Student: The target is adenylate kinase from an unclassified member of candidate division Zixibacteria.

Target sequence: MKLILIGPPGSGKGTQARLLSKKLKIPHISTGDILREVVKNKTQLGQEAQAYMEKGELVPDNVIIEIIKERVSRPDCEKGYIFDGFPRTLTQAQMLDKIFKEKNKELDLVIQFKISDESLTKRLSGRLICSKCGADYNLYFKPPRVGDICDRCGGKLLPRQDDKKNVVINRLKVFKNQTKPLVNYYQKQAKIKDIDADKKSENLNQELLQLIDAEVNPNGLPEKQSFPAESAEE

Starting minibinder: EEEEEDEDEDEELDEEEEEELREQIRRYFSGEMDEDDFALVVVELLNRRGKSDELIFQVDEQIEEFEDPGQLFRFLLRVLR

Predicted structure:
């Protein structure tokens, strides 16, 4: 099973990638983890990547793709893998498809985490700070034990300033604009499925597992109409 | 004598801004600031400096790849040029 996850920061993509990796027993491949590994192991590609990073430069696509190619050739990738944060561009997606063709493999599924601007803004604006000691909380990821009371000092928790709303909105807009060609590329291949990332993590994981099971084992359930309804596009 | 230097163009961080960035990076690596909070700091800084959406996206996607505070600081300073 070869999966690609696409979703903005705060959509739960990374959490779901880790959960899927555990349940499916296939590697979670993130660009960051691979870069750290090849640098640590002092491979020729790792030394090349490190040189760019030490200069304060982004690692070029051709270096990234060679690192990916080596990573997916390892024995632990025999049953599949989950890409998270790669590909990020149309060029990278095309380079990845070339790797699949060379290995006589196919990408199985691209999962797009759809989250509304309102939902993402609400999750990120759910941040709280203790008025007394400055401790940070988040209603979704790091909630206080009791309402608006700080776990550390008993001080009152206040919402963080609204000045981050514009940054959150801009960050999401940048993500959507930069990933649109990538999404269109996979849509034309009929490889992409949308998932409603507004759901809670447990419900989201269950829906993901159902999507993956339907793709791997289309005859495993009583024949249902497999025709998907109209999907809303971004 | 014309304006010799356009420091107000936000071409580089001044000393106070650099110190603030070092503190935010320190908080991030110590765990006092989570990944999302730090990412918003970086995105806001790049946006205020007029960096392109493409660059902001690439940086946002790669912030967590740095294991060393000094490497991340130098990276961000270079991006801001």
């Amino acid at each position: 099973m070869k999966l690609i996850l696409i979703g903005p920061p705060g959509s739960g993509k990374g959490t779901q990638a880790r959960l899927l990796s555990k349940k499916l027993k296939i590697p979670h491949i993130s660009t960051g983890d691979i870069l750290r590994e090849v640098v640590k192991n002092k491979t020729q590609l790792g030394q090349e990547a490190q040189a760019y990073m030490e200069k304060g430069e982004l690692v070029p696509d051709n270096v990234i793709i060679e690192i990916i190619k080596e990573r997916v050739s390892r024995p632990d990738c025999e049953k599949g893998y989950i890409f998270d944060g790669f590909p990020r561009t149309l060029t990278q997606a095309q380079m990845l498809d070339k790797i699949f063709k060379e290995k006589n493999k196919e990408l199985d599924l691209v999962i797009q985490f759809k989250i509304s601007d309102e939902s993402l803004t609400k999750r990120l604006s759910g941040r709280l700070i203790c008025s007394k000691c400055g401790a940070d909380y988040n209603l979704y990821f790091k909630p206080p034990r009791v309402g608006d009371i700080c776990d550390r000092c008993g001080g009152k928790l206040l919402p963080r300033q609204d000045d981050k709303k514009n940054v959150v909105i801009n960050r999401l807009k940048v993500f959507k604009n930069q990933t649109k060609p990538l999404v269109n590329y996979y849509q034309k291949q009929a490889k992409i499925k949308d998932i409603d990332a507004d759901k809670k993590s447990e419900n989201l994981n269950q829906e993901l597992l159902q999507l993956i099971d339907a793709e791997v084992n289309p005859n495993g359930l009583p024949e249902k109409q497999s025709f998907p309804a109209e999907s809303a596009e971004e | 004598e014309e304006e010799e230097e356009d420091e107000d163009e936000d071409e580089e961080l001044d000393e106070e801004e650099e110190e603030e960035l070092r503190e935010q990076i320190r908080r991030y690596f110590s765990g006092e600031m989570d990944e999302d909070d730090f990412a918003l700091v970086v995105v806001e800084l790049l946006n205020r400096r007029g960096k392109s959406d493409e660059l902001i996206f690439q940086v946002d996607e790669q912030i967590e790849e740095f294991e060393d505070p000094g490497q991340l600081f130098r990276f961000l300073l270079r991006v801001l040029r």

Tutor: All structures and effects on binding here are computed, not measured, and reflect how a structure prediction model judges the interface.

Student: What does Glu67Tyr do to the binder?

Tutor: Glu67 sits in a loop against target Arg36. With tyrosine, predicted affinity rises sharply, and this variant becomes the template for further substitutions. The ring keeps Arg36 and reaches target Val39 and Met53, probably covering nonpolar surface that suits a carboxylate poorly. Nearby, binder Phe66 settles against target Met53 and Leu58.

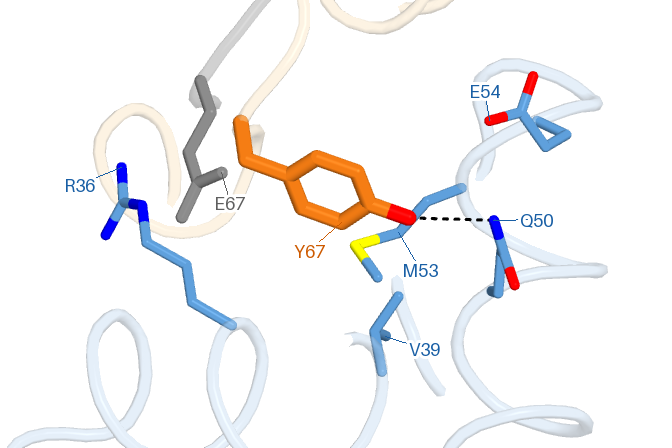
Glu67Tyr near target Arg36, Val39 and Met53, with the old side chain gray, the new one orange and target residues blue. Here and below, any dashes link polar atoms that lie close in one sampled model; the discussion ignores those that don't recur across predictions.

Student: How about Gly31Asp, Asp53Ser and Tyr67Phe together?

Tutor: Binder Gly31 has no lasting contact, Asp53 touches target Val174, and Tyr67 holds the patch just described. The variant ranks lower. Asp31 stays unengaged, Ser53 keeps Val174, and Phe67 retains the patch while adding target Leu35, so the contacts don't explain the drop.

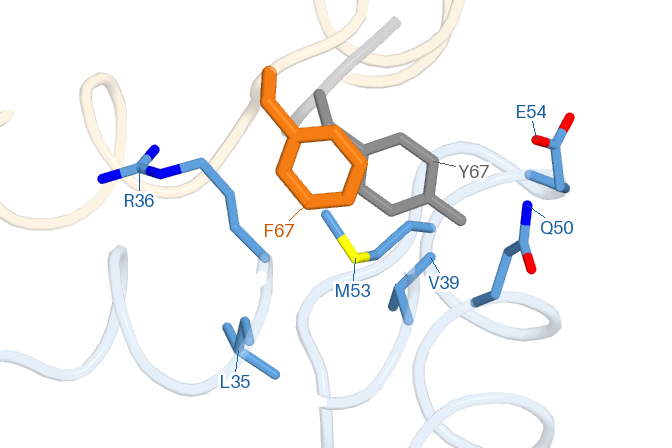
Tyr67Phe beside target Leu35, Arg36, Val39 and Met53.

Student: And Glu44Met, Glu54Tyr and Arg78Pro?

Tutor: Glu44 rests on target Val167, and Glu54 grazes target Gln178. Arg78 lies along target Gly56, hydrogen-bonds to the Lys55 backbone and pairs with Glu57. This is a far poorer predicted binder, with no reliable placement on the target. Proline could disrupt the binder's fourth helix and cannot replace arginine's bonds, though the other substitutions may contribute.

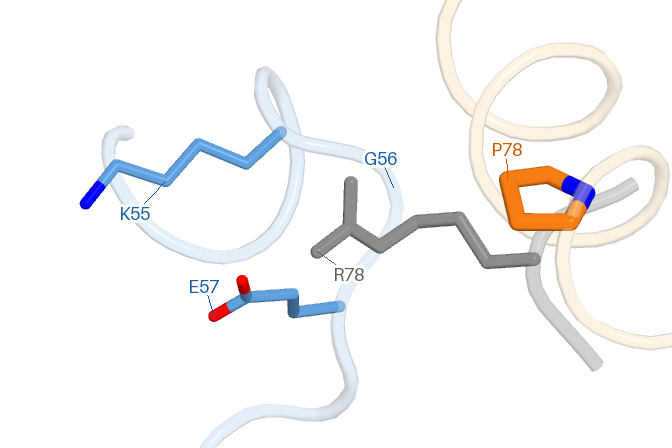
Arg78Pro overlaid on the template's pose, near target Lys55, Gly56 and Glu57.

Student: What about Glu64Thr, in the third helix?

Tutor: Glu64 hydrogen-bonds through its backbone to target Arg36. Predicted affinity hardly moves. Threonine keeps that bond, which plausibly needs no particular side chain.

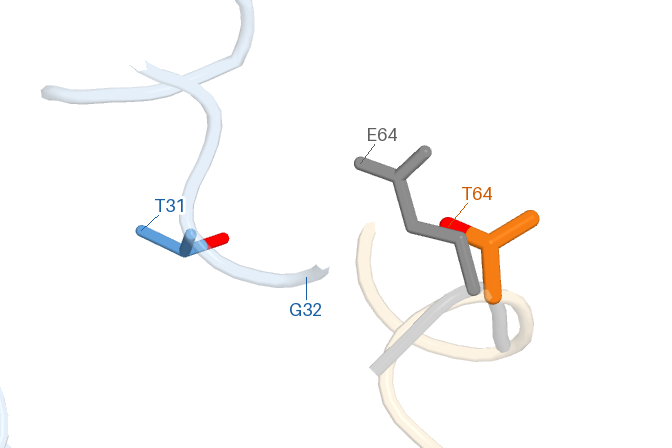
Glu64Thr next to target Thr31 and Gly32.

Student: Suppose we combine Asp37Ala, Phe57Tyr and Tyr67Asp?

Tutor: Asp37 forms salt bridges with target Arg127 and Arg160. Phe57 lies against target Arg88, Phe175, Gln178 and Thr179, and Tyr67 covers its patch. The combination is expected to reduce affinity. Ala37 loses the bridges, Tyr57 hydrogen-bonds to the Arg88 backbone, and Asp67 keeps only target Arg36. Uncovering target Val39 and Met53 may be costly, but this variant cannot separate the effects.

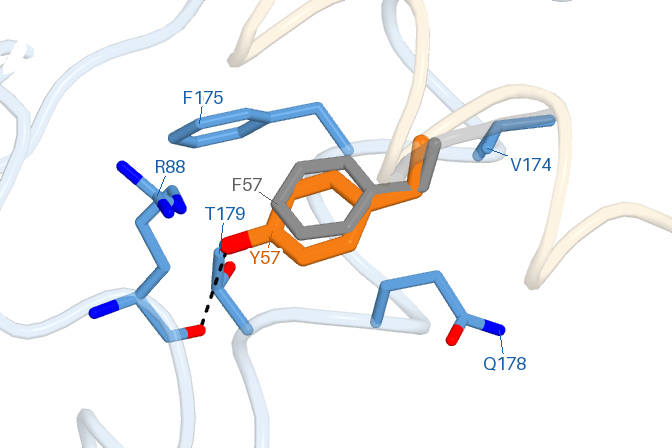
Phe57Tyr among target Arg88, Val174, Phe175, Gln178 and Thr179.

Student: Where do Glu65Tyr and Val79Gln lead?

Tutor: Glu65 touches target Thr31 and Leu35, hydrogen-bonding to the former, and pairs with target Arg88. Val79 has no steady partner. The variant is expected to be a stronger binder and becomes the template. Tyr65 nestles among target Thr31, Gly32, Leu35, Val59 and Ile64, while Gln79 bonds to the target's Gly56 backbone. Filling that largely nonpolar pocket may outweigh the lost salt bridge, although either substitution could help. Binder Tyr67 meanwhile lets go of target Met53.

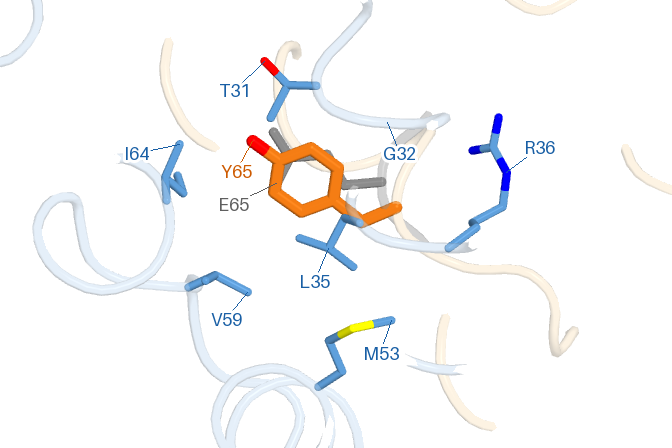
Glu65Tyr among target Thr31, Gly32, Leu35, Val59 and Ile64.

Student: What does Phe57Tyr do alone?

Tutor: Phe57 now contacts target Arg88, Val174, Phe175, Gln178 and Thr179. The variant ranks about level, so the template stays. Tyrosine preserves those contacts and adds a hydrogen bond to the Arg88 backbone, which may only repay the cost of taking its hydroxyl out of water.

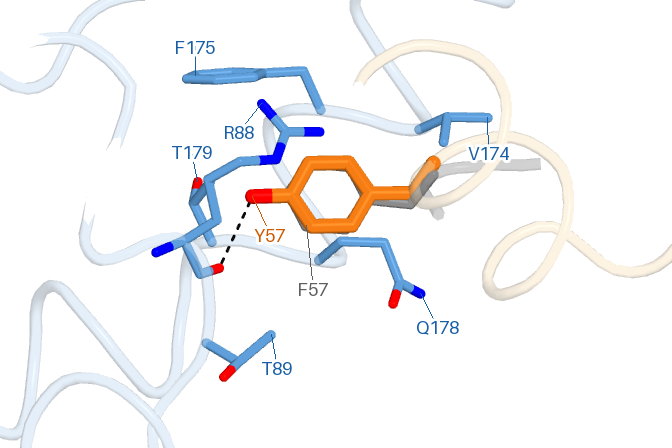
Phe57Tyr between target Arg88 and the stretch from Val174 to Thr179.

Student: How do Glu64Leu, Phe66Tyr and Arg74Lys fare?

Tutor: Glu64 touches target Gly32 and bonds through its backbone to target Arg36. Phe66 rests on target Met53, and Arg74 only brushes target Glu54 and Gly56. Predicted affinity rises, and all of them enter the template. Leu64 keeps the backbone bond, Tyr66 keeps Met53, and Lys74 hydrogen-bonds to the Glu54 backbone. Binder Tyr67 also reaches target Lys40, and binder Gln71 bonds to target Gln50. This edge of the interface may fit more closely, but no single substitution can be credited.

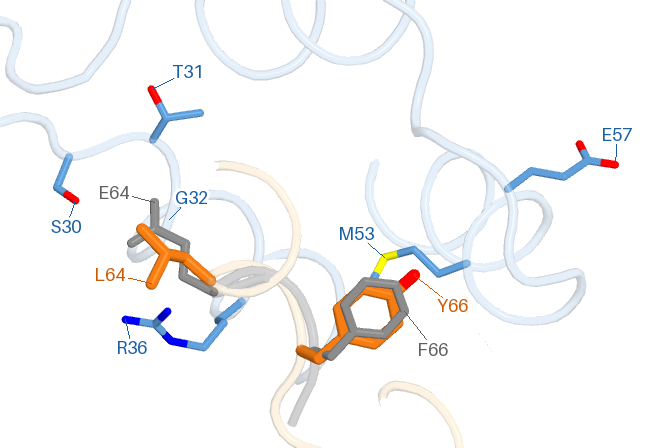
Glu64Leu and Phe66Tyr near target Gly32, Arg36 and Met53.

Student: What happens with Asp34Tyr and Leu40Trp?

Tutor: Asp34 has no stable contact, while Leu40, in the second helix, sits on target Val167, Val168 and Arg171. The result is a poorer predicted binder. Tyr34 skims target Phe141, and Trp40 extends to target Leu120 and Leu124, while binder Asp36 loses Leu124. The bulky ring might crowd its neighbor, though Tyr34 could also be responsible.

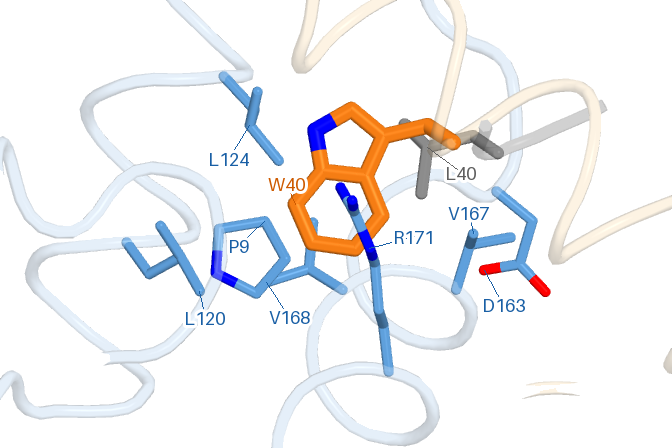
Leu40Trp among target Leu120, Leu124, Val167, Val168 and Arg171.

Student: And Phe75Met, in the fourth helix?

Tutor: Phe75 covers target Gly56, Glu57 and Leu58. Predicted affinity is essentially unchanged. Methionine keeps Gly56 and Leu58, suggesting that a flexible nonpolar chain serves about as well as a ring.

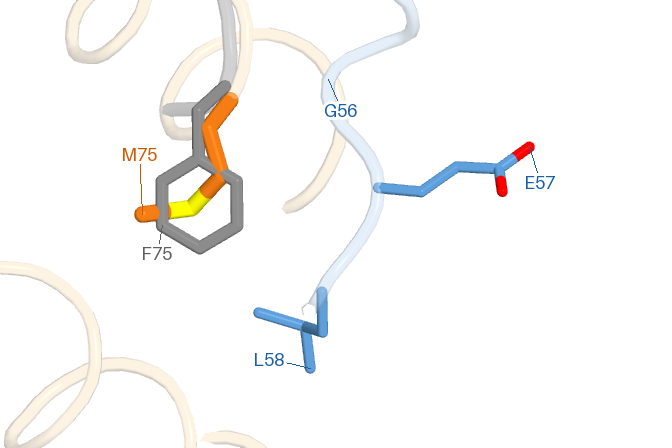
Phe75Met against target Gly56, Glu57 and Leu58.

Student: What of Met33Leu with Asp53Glu?

Tutor: Binder Met33 makes no regular contact, and Asp53 leans on target Val174. The variant ranks alongside the template. Leu33 stays unengaged, while the longer Glu53 adds a hydrogen bond to target Asn177, perhaps too exposed to water to count for much.

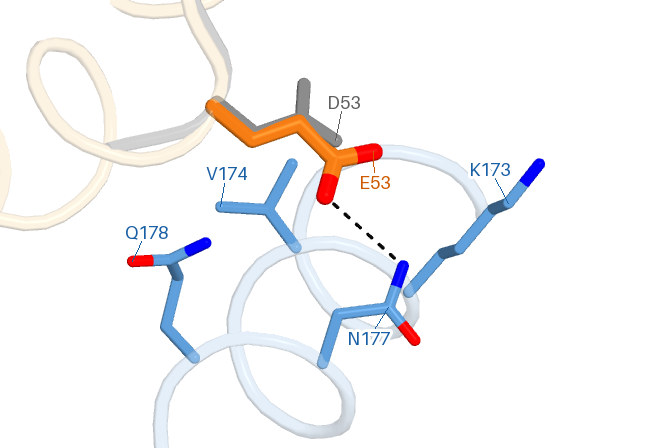
Asp53Glu near target Val174 and Asn177.

Student: Do Leu40His and Arg78Lys matter?

Tutor: Leu40 lies on target Val167, Val168 and Arg171, and Arg78 touches target Gly56 and bonds to the Lys55 backbone. Affinity is expected to stay similar. Both replacements preserve those contacts, and Lys78 pairs with target Glu57. Binder Asp36 loses target Leu124 here too, so that loss alone is unlikely to explain the tryptophan variant's result.

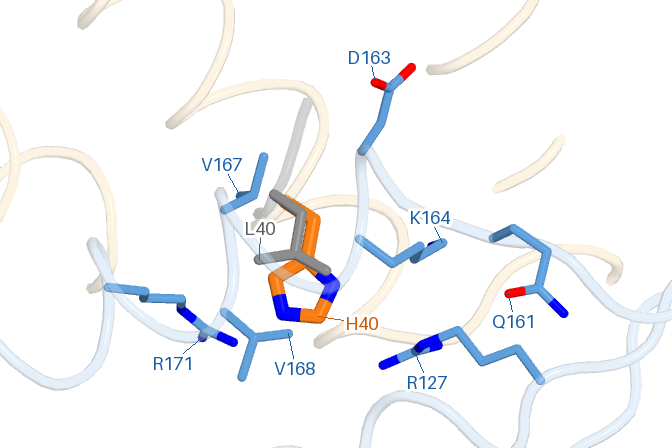
Leu40His beside target Val167, Val168 and Arg171.

Student: How does Tyr65Asn turn out?

Tutor: Tyr65 occupies the pocket of target Thr31, Gly32, Leu35, Val59 and Ile64. Predicted affinity falls steeply. Asparagine touches only Leu35, and binder Tyr67 and Gln71 lose target Lys40 and Gln50, respectively. A small polar side chain apparently leaves the pocket unfilled and loosens nearby contacts.

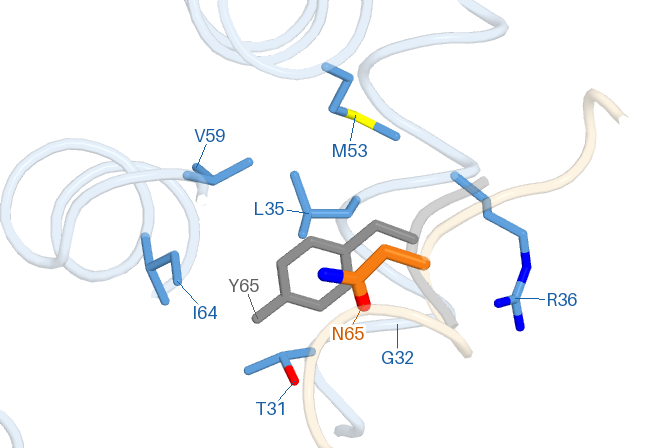
Tyr65Asn among target Thr31, Gly32, Leu35, Val59 and Ile64.

Student: What does Asp37Ala do by itself?

Tutor: Asp37 forms a salt bridge with target Arg127. The variant is a comparable predicted binder. Alanine scarcely reaches Arg127, so the bridge seems dispensable. Since Phe57Tyr alone is also neutral, Tyr67Asp is the likeliest cause of their combined variant's decline, although the templates differ.

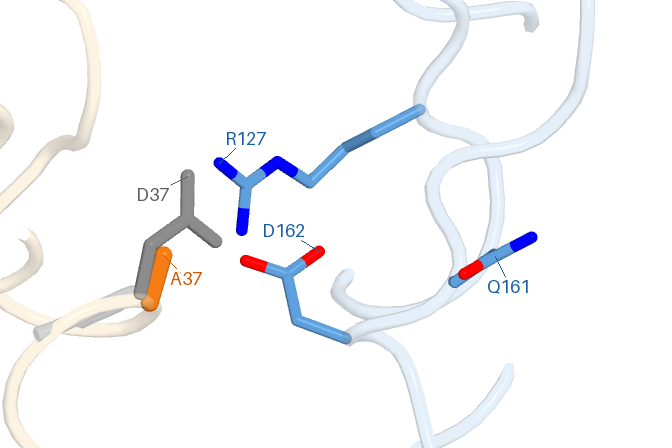
Asp37Ala near target Arg127.

Student: What follows from Asn47Met, Asp53Glu and Gln58Glu?

Tutor: Asn47 hydrogen-bonds to target Asn170, Asp53 touches target Val174, and Gln58 touches target Leu58. The ranking barely shifts. Met47 trades its bond for packing against target Val167 and Asn170, Glu53 gains target Lys173 and Asn177, and Glu58 keeps Leu58. These exchanges may be minor or may cancel out.

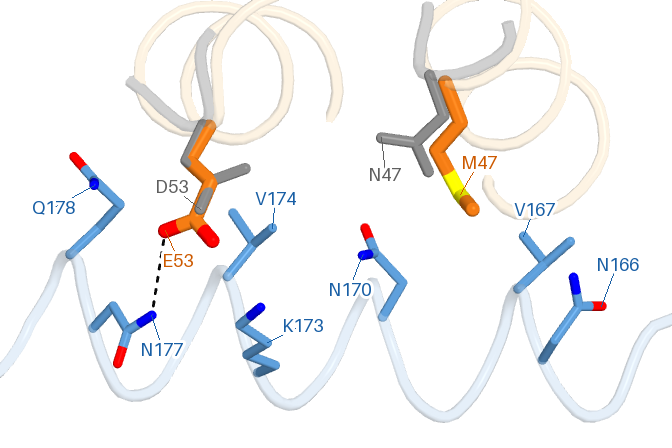
Asp53Glu and Asn47Met near target Val167, Asn170, Lys173, Val174 and Asn177.

Student: And Asp37His, Val43Gln and Glu61Gln?

Tutor: Asp37 pairs with target Arg127, Val43 touches target Val167 and Arg171, and Glu61 forms a salt bridge with target Arg88. This variant is expected to be a weaker binder. His37 rests on Arg127 and bonds to the target's Leu124 backbone. Gln43 loses Val167, and Gln61 exchanges its bridge for a bond to the target's Gly85 backbone, while binder Asp60 pairs with Arg88. Losing the charge at 61 or the nonpolar contact at 43 could be responsible, but neither is isolated.

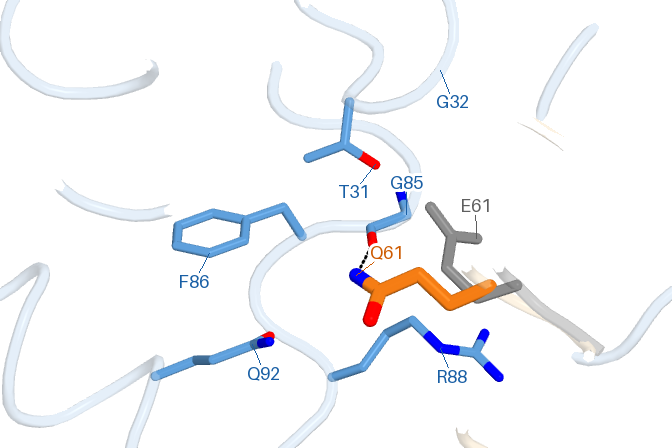
Glu61Gln near target Gly85 and Arg88.

Student: Which design comes out best overall?

Tutor: The template carrying Glu64Leu, Glu65Tyr, Phe66Tyr, Glu67Tyr, Arg74Lys and Val79Gln. It ranks far higher than the start, and its interface is predicted with confidence.

Its sequence: EEEEEDEDEDEELDEEEEEELREQIRRYFSGEMDEDDFALVVVELLNRRGKSDELIFQVDEQILYYYDPGQLFKFLLRQLR

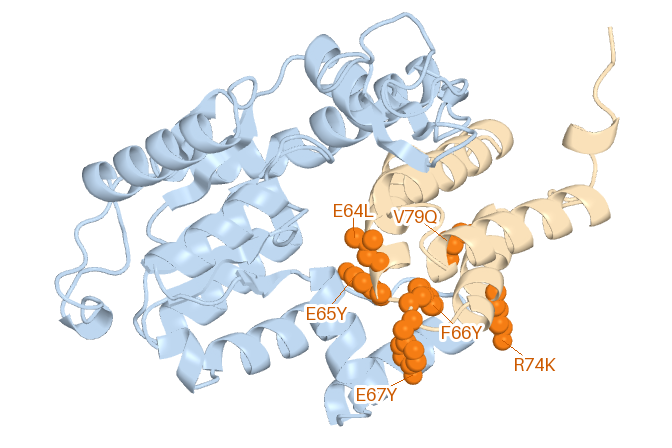
The final complex, with the target pale blue, the binder pale orange and side chains that differ from the start as orange spheres.

Student: So what does this target want from a binder?

Tutor: The predictions most clearly favor large aromatic side chains at binder positions 65 and 67, with Tyr65 filling the pocket lined by target Leu35, Val59 and Ile64, and Tyr67 lying on target Val39 and Lys40. Supporting contacts come from Phe or Tyr at 57 against target Phe175, Phe or Met at 75 over target Leu58, and a medium-sized residue at 40 on target Val167 and Val168.

With less certainty, they favor keeping Val43, an acid at 61 facing target Arg88, and hydrogen-bond donors at 74, 78 and 79 along the target backbone from Glu54 to Gly56. Avoid small polar or acidic residues at 65 and 67, and be wary of proline at 78 and tryptophan at 40, each seen only in combination. Extra polar contacts at 53 and 57 bring no predicted gain.